# Fitting a minibinder to a TonB C-terminal domain

How can a small protein hold on to an exposed strand edge? The edge offers backbone hydrogen bonds, but the surrounding surface mixes greasy side chains with charged ones, and a partner has to suit both. The target here is a TonB C-terminal domain-containing protein from Verrucomicrobiae, possibly just one domain of it.

Target sequence: MDIPRFGRRGKFSDDEDDPLGAGDAAEPPVPTLKTQPIYPSALLKKSIGGKVLVTAVVNVSGQVVKATIKQSSGQNDLDKAAVQAVLKWKFKPGKKNGKPVQATCLIPYTFEVKKN

Starting binder, 84 residues: QEEKKFDELLKKMMDRIDYFSEEAKKNPEKREEIIKEARKEFEKEFKKFDEENPDFLLYSYEPFLDFDENGNLQAIFPFPRPLQ

A model of the two together, with the target as the first chain:
């Protein structure tokens, strides 16, 4: 029975090709500056809102170097507004064993429609 | 396949964010209690996902939770991905 030894990869592994949290304590990035997305005026006038989930890559300096849509709101302009806001966020960088590391985080946004 | 299951979890968690945001608006004096409950729930869900999906590495962490200027729960979830 020569089965692969995966299944609980990364819990106590110290020699694997593992990411931030492979058996070591990791600290996620902590926002220090959060900007609000600019509600696109055309959609605001139409009372069109939605929820966007953005993937943000935060570098070792705490800056967002990449922001992509993980889950779309269904409206390109809402998605774009969320990405542009997240790109301006600043963070205390993520850490692994006290050392700053690049980290990915997930940022949900809700565009609220307060109308009528 | 694992990516799809994680995406479904994230969608569920976004719905839960809405729930906790509405509870906090109804009961502003309970904001600290609500955020503690939300943190516990999200940690439990991430841990459960890791146990049910052994090929998907999720080193669990508390999400960073805060209330924004509109009284909505702002969440930031760590994503367990390879880091360089």
């Amino acid at each position: 029975m020569d089965i692969p030894r995966f299944g609980r990869r990364g819990k106590f592994s110290d020699d694997e090709d593992d990411p931030l949290g492979a058996g070591d304590a990791a600290e996620p990035p902590v926002p220090t500056l959060k900007t609000q997305p600019i509600y696109p005026s055309a959609l605001l006038k139409k009372s069109i809102g939605g929820k966007v989930l953005v993937t943000a890559v935060v570098n070792v300096s705490g800056q967002v170097v990449k922001a992509t849509i993980k889950q779309s709101s269904g409206q390109n302009d809402l998605d774009k507004a969320a990405v542009q806001a997240v790109l301006k966020w600043k963070f205390k960088p993520g850490k692994k064993n006290g050392k700053p590391v690049q980290a990915t985080c997930l940022i949900p946004y809700t565009f609220e429609v307060k109308k009528n | 396949q694992e990516e799809k299951k994680f995406d479904e979890l994230l969608k569920k968690m976004m719905d839960r964010i809405d729930y906790f945001s509405e509870e906090a608006k109804k009961n502003p004096e309970k904001r600290e209690e609500i955020i503690k409950e939300a943190r516990k729930e999200f940690e439990k869900e991430f841990k459960k996902f890791d146990e049910e999906n052994p090929d998907f590495l999720l080193y669990s962490y508390e999400p960073f939770l805060d209330f924004d200027e509109n009284g909505n729960l702002q969440a930031i979830f760590p994503f367990p991905r390879p880091l360089q």

All structures and outcomes here are computed from modelled complexes, and none is measured.

The binder pairs its second strand with target T104 and L106 and lays its first helix across target K51, L53 and P108. Each mutant is built on, and compared with, the best design so far, called the reference. Changes are always in the binder.

## Y to F at position 61, I to K at position 76

Q: Loop residue Y61 has no steady contact, while I76, in the second strand, rests against target P31, W89, C105 and I107. What happens when both change?

A: The mutant scores far below the reference, and no reliable binding arrangement emerges. A charge in that greasy pocket is a plausible cause, though the changes are not separated here.

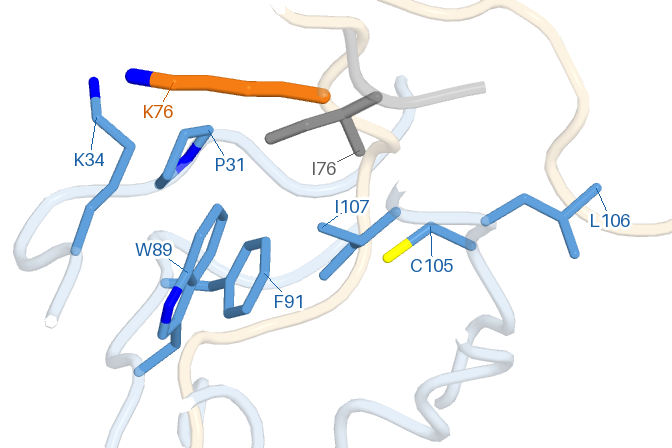
I to K at position 76, overlaid on the earlier pose near target P31, W89 and I107, with the old side chain gray, the new orange and the target blue. Only one of the repeated predictions is pictured each time, with dashes for its possible hydrogen bonds; the text follows the consensus of the predictions, so the two can differ.

## F to Y at position 79

Q: F79, in the second strand, bonds backbone to backbone with target T104 and packs against T104 and L106. What does a hydroxyl do?

A: It is predicted to be harmless, and the reference stays. Y79 keeps the packing and trades the backbone bond for a hydrogen bond to target K70, perhaps an even exchange.

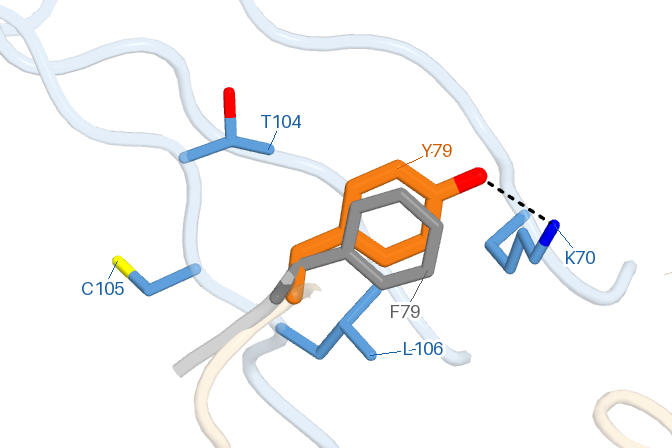
F to Y at position 79, with target K70, T104 and L106.

## L to D at position 57, F to Y at position 77

Q: Loop residue L57 has no lasting contact. Strand residue F77 lies against target L106 and pairs with its backbone. How do more polar replacements fare?

A: Predicted affinity is lower. The binder shifts, yet Y77 keeps both interactions and D57 gains none, so these contacts do not explain the loss.

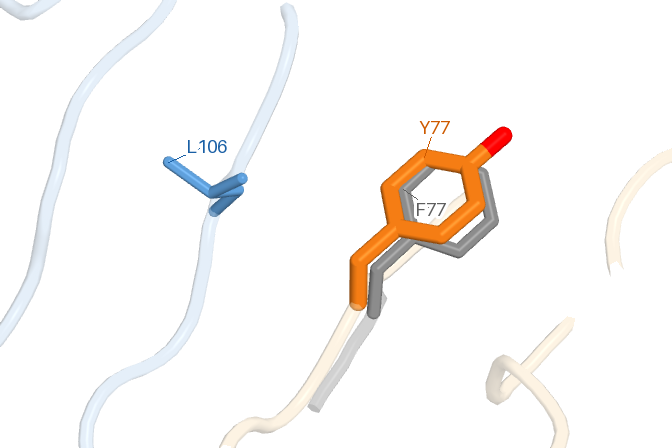
F to Y at position 77, with target L106.

## A to Y at position 75

Q: A75, in the second strand, only grazes target L106, I107 and P108. What does a ring do here?

A: The modelled interface deteriorates sharply. Y75 meets target P108, but the binder moves, suggesting too little room for a ring.

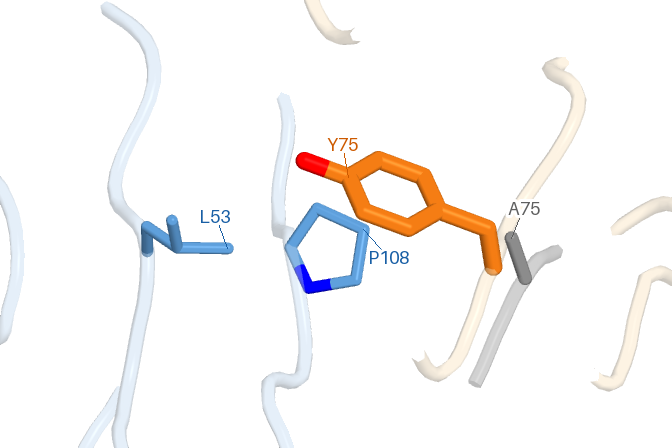
A to Y at position 75, with target L53 and P108.

## K to R at position 11

Q: K11, on the first helix, brushes target Q71. Does arginine differ?

A: The score is essentially unchanged, so K11 stays. R11 packs and hydrogen-bonds with Q71. In the shifted pose, binder E22 pairs with target K114 while binder D18 nears the like-charged target E112, so gains and costs may cancel.

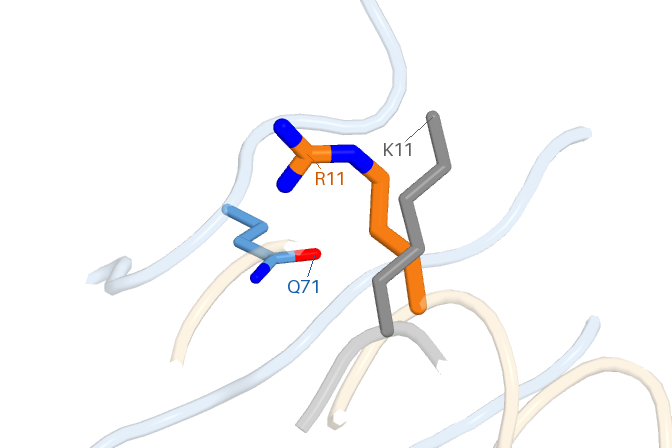
K to R at position 11, with target Q71.

## L to K at position 10, Y to R at position 61

Q: Helix residue L10 sits against target L53, K70 and L106, while Y61 has no regular partner. What do positive charges bring?

A: The mutant is far inferior by the score, with no dependable placement on the target. Binder K10 would put charge among leucines and beside target K70, a likely cost, but R61 may contribute.

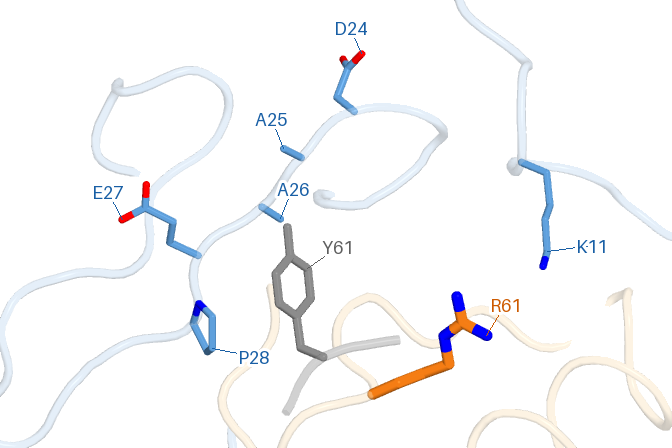
Y to R at position 61, overlaid on the earlier pose near target A26, E27 and P28.

## Y to F at position 61

Q: Y61 holds nothing steadily on the target. What if it alone loses its hydroxyl?

A: Predicted affinity is higher, and this mutant becomes the reference. The binder resettles, with F61 against target A26, E27, P28 and P29, and binder L83 reaching target T104. A plain ring probably suits this proline-rich loop because it has no hydroxyl to strip of water. This also points to K76 as the problem in the first mutant.

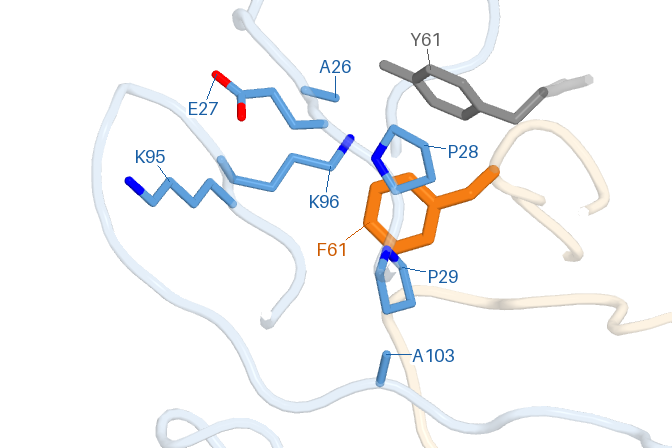
Y to F at position 61, with target A26, E27, P28 and P29.

## F to D at position 64

Q: F64, in the first strand, covers target V30 and P31. What happens with a small acid?

A: The mutant scores level with the reference, which is retained. D64 touches only P31, while binder P78 picks up target P28, possibly compensating.

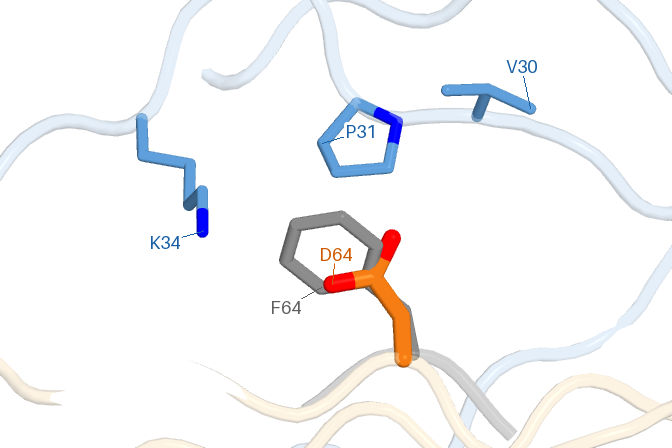
F to D at position 64, with target V30, P31 and K34.

## A to G at position 75, R to Y at position 81

Q: A75 now rests on target P108, and loop residue R81 makes a backbone hydrogen bond to target T104. How does this pair fare?

A: Predicted affinity is much lower. Y81 packs and hydrogen-bonds with T104, but G75 hardly reaches the target. The binder shifts, losing the bond from its D7 to target Q71 and the salt bridge from its D15 to target K51. Either change could be responsible.

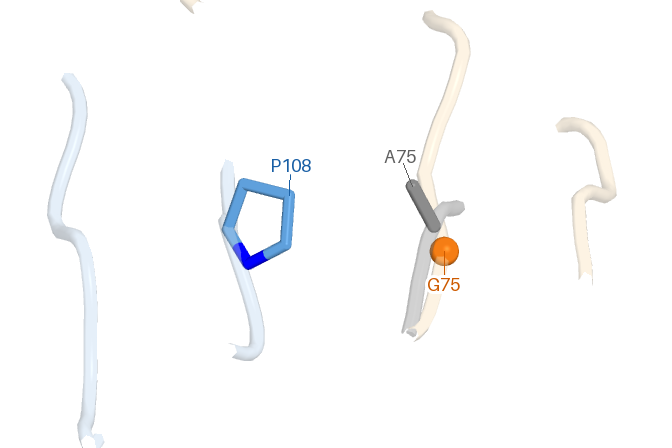
A to G at position 75, with target P108.

## E to A at position 62

Q: Loop residue E62 just skims target P28. Does its charge matter?

A: Removing it is predicted to be harmless but no gain, so E62 stays. A62 is equally peripheral, which probably explains the indifference.

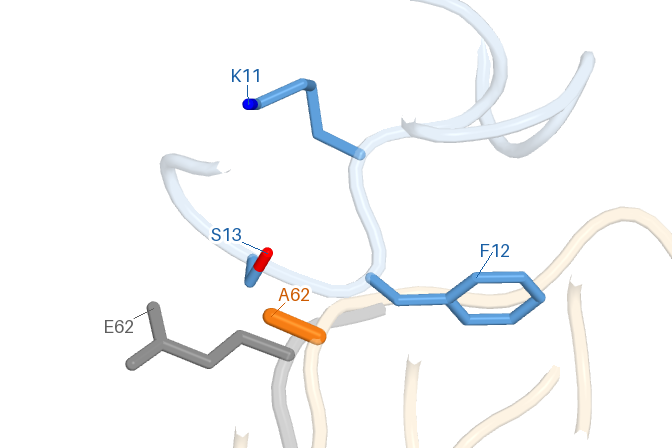
E to A at position 62, with target K11, F12 and S13.

## A to G at position 75

Q: The methyl of A75 touches target P108. What if only that is removed?

A: The modelled interface deteriorates greatly, so glycine alone could account for the loss seen alongside Y81. Packing on P108 fades, and binder F64 leaves target V30. Alanine seems to fit a tight space that tyrosine overfills, and glycine may also loosen the strand.

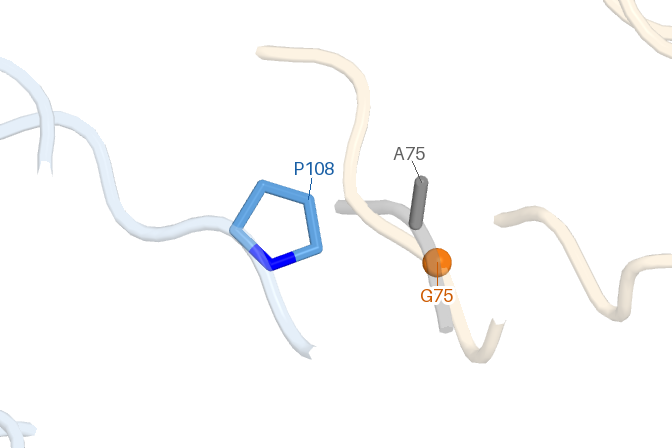
A to G at position 75, with target P108.

## F to Y at positions 77 and 79

Q: Both rings lie on target L106, F77 also reaches target P108, and both residues pair with the target's backbone. What do two hydroxyls do?

A: Together they are predicted to be very harmful. Backbone pairing survives, but Y77 loses P108, and binder A75, P78 and L83 lose packing too. Y79 was tolerated on the starting design, so suspicion falls on Y77, though it is never tested alone.

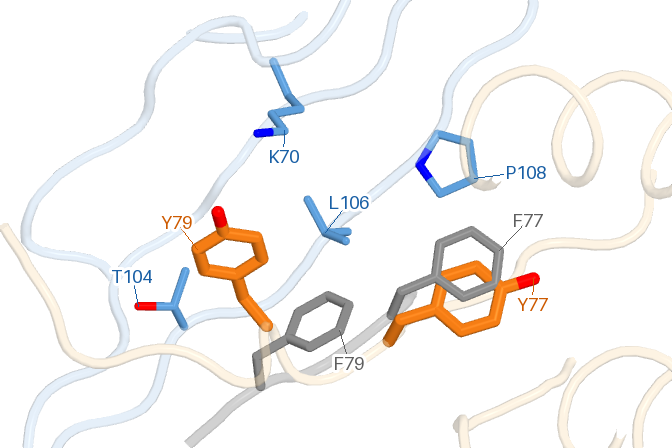
F to Y at positions 77 and 79, with target K70, T104, L106 and P108.

## Y to Q at position 59, N to Q at position 72

Q: Loop residue Y59 has no steady partner, and N72, in the second strand, hydrogen-bonds to target E112. What do glutamines do?

A: The mutant is superior by the score and becomes the reference. Q59 makes no lasting contact, and Q72 loses the bond, only brushing target Y109, T110 and E112. The contacts do not explain the gain, and neither change can be credited alone.

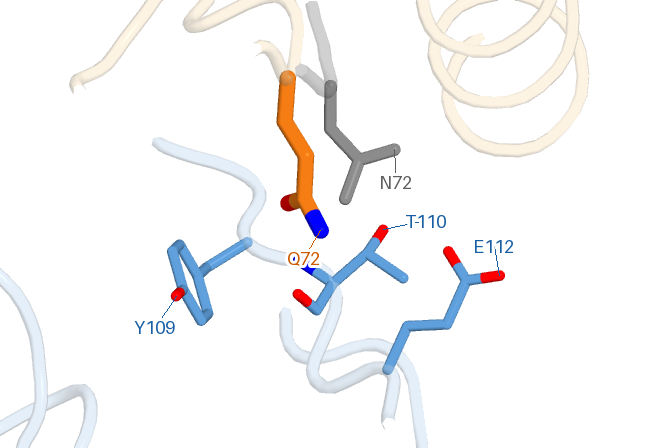
N to Q at position 72, with target Y109, T110 and E112.

## F to M at position 64

Q: F64 lies over target V30 and P31. How does a flexible hydrophobic chain compare?

A: It scores below the reference. M64 keeps both contacts, but the pose moves, and binder F61 loses target P29 while binder I76 loses target I107. Since aspartate was tolerated earlier, the cost may lie in this shift more than in losing the ring.

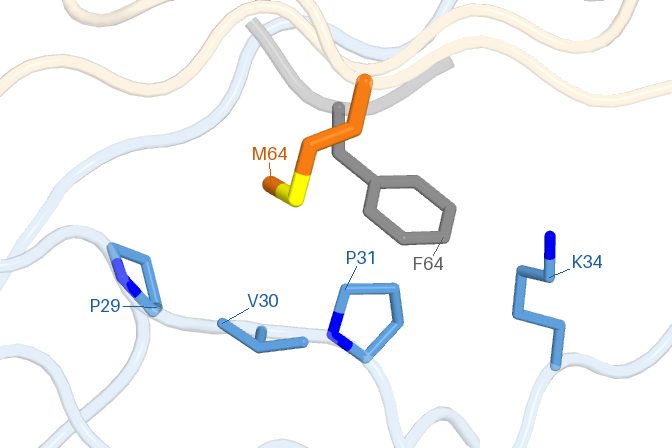
F to M at position 64, with target P29, V30, P31 and K34.

## S to M at position 60, F to M at position 79

Q: Loop residue S60 has no regular contact. F79 pairs with target T104 and leans on target L106. How do methionines fare?

A: Predicted affinity falls steeply. M60 finds no partner and M79 keeps the pairing and packing, but binder L10, F64 and Q74 lose contact with target K70, V30 and K34, respectively. A ring at 79 may steady the interface, although M60 could also be responsible.

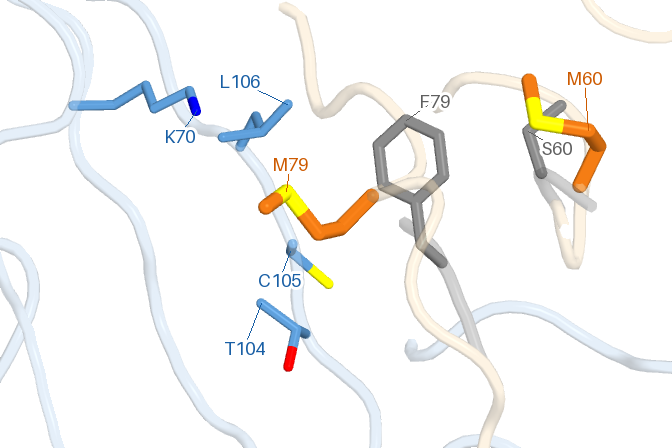
F to M at position 79 and S to M at position 60, with target K70, T104 and L106.

## D to F at position 50, F to D at position 64

Q: D50, on the second helix, has no steady target contact, while F64 covers target V30 and P31. What follows from swapping their chemistries?

A: The mutant scores far below the reference. D64 forms a salt bridge with target K34 and F50 finds no partner, while the shifted binder lifts F61 off target A26, E27 and P28. That lost packing may explain it. D64 was neutral on an earlier reference, so F50 or the combination is suspect.

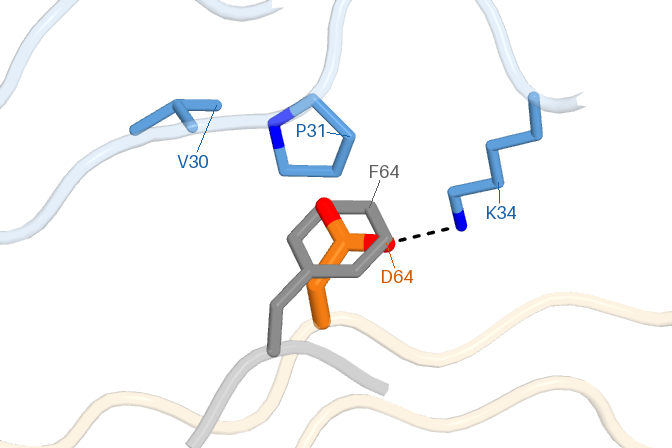
F to D at position 64, with target V30, P31 and K34.

## I to V at position 76

Q: I76 sits among target P31, W89, F91, C105 and I107. Does one carbon fewer matter?

A: Predicted affinity is about the same, and I76 stays. V76 gives up P31 and F91 but keeps the rest, apparently enough for this pocket.

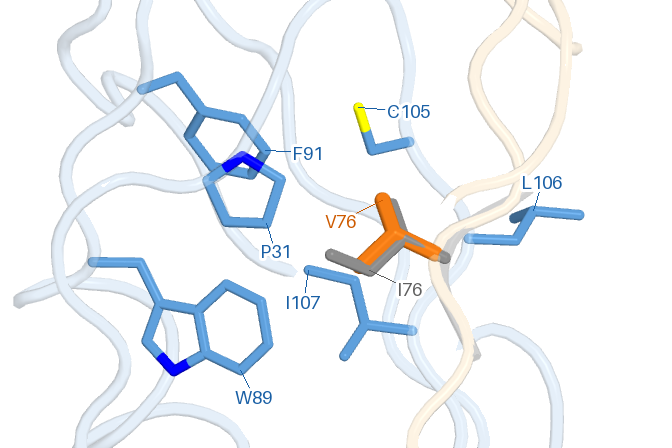
I to V at position 76, with target P31, W89, F91, C105 and I107.

## What this target wants

The best design carries Y to F at position 61, Y to Q at position 59 and N to Q at position 72, and scores far above the start.

Final binder: QEEKKFDELLKKMMDRIDYFSEEAKKNPEKREEIIKEARKEFEKEFKKFDEENPDFLLQSFEPFLDFDENGQLQAIFPFPRPLQ

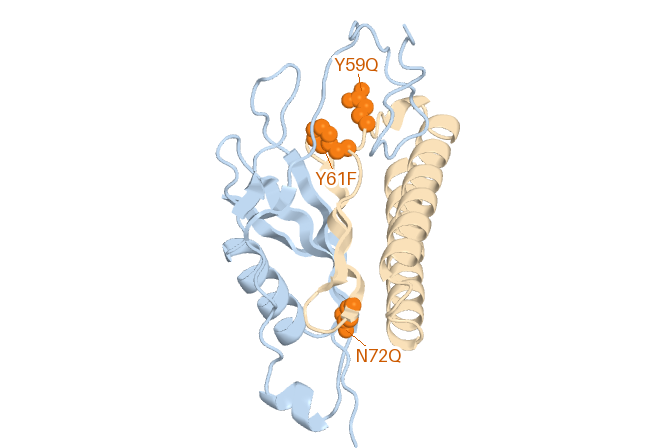
The final complex, with the target pale blue, the binder pale orange and the changed side chains as orange spheres.

The predictions favor a binder strand paired with target T104 and L106, carrying alanine at 75 against target P108, isoleucine or valine at 76 in the pocket by target W89, phenylalanine at 77 and a ring at 79. They also favor phenylalanine at 61 on the target's proline-rich loop, and the glutamines at 59 and 72 as a pair.

On the binder's helix, L10 and M14 supply greasy packing, while D7, D15 and D18 meet target K70 and K51, though none is tested alone. Binder positions 11 and 62 appear more forgiving.

The predictions argue against glycine or a bulky ring at 75 and methionine at 64. Less certainly, since these come only in paired changes, they argue against lysine at 10 or 76 and tyrosine at 77.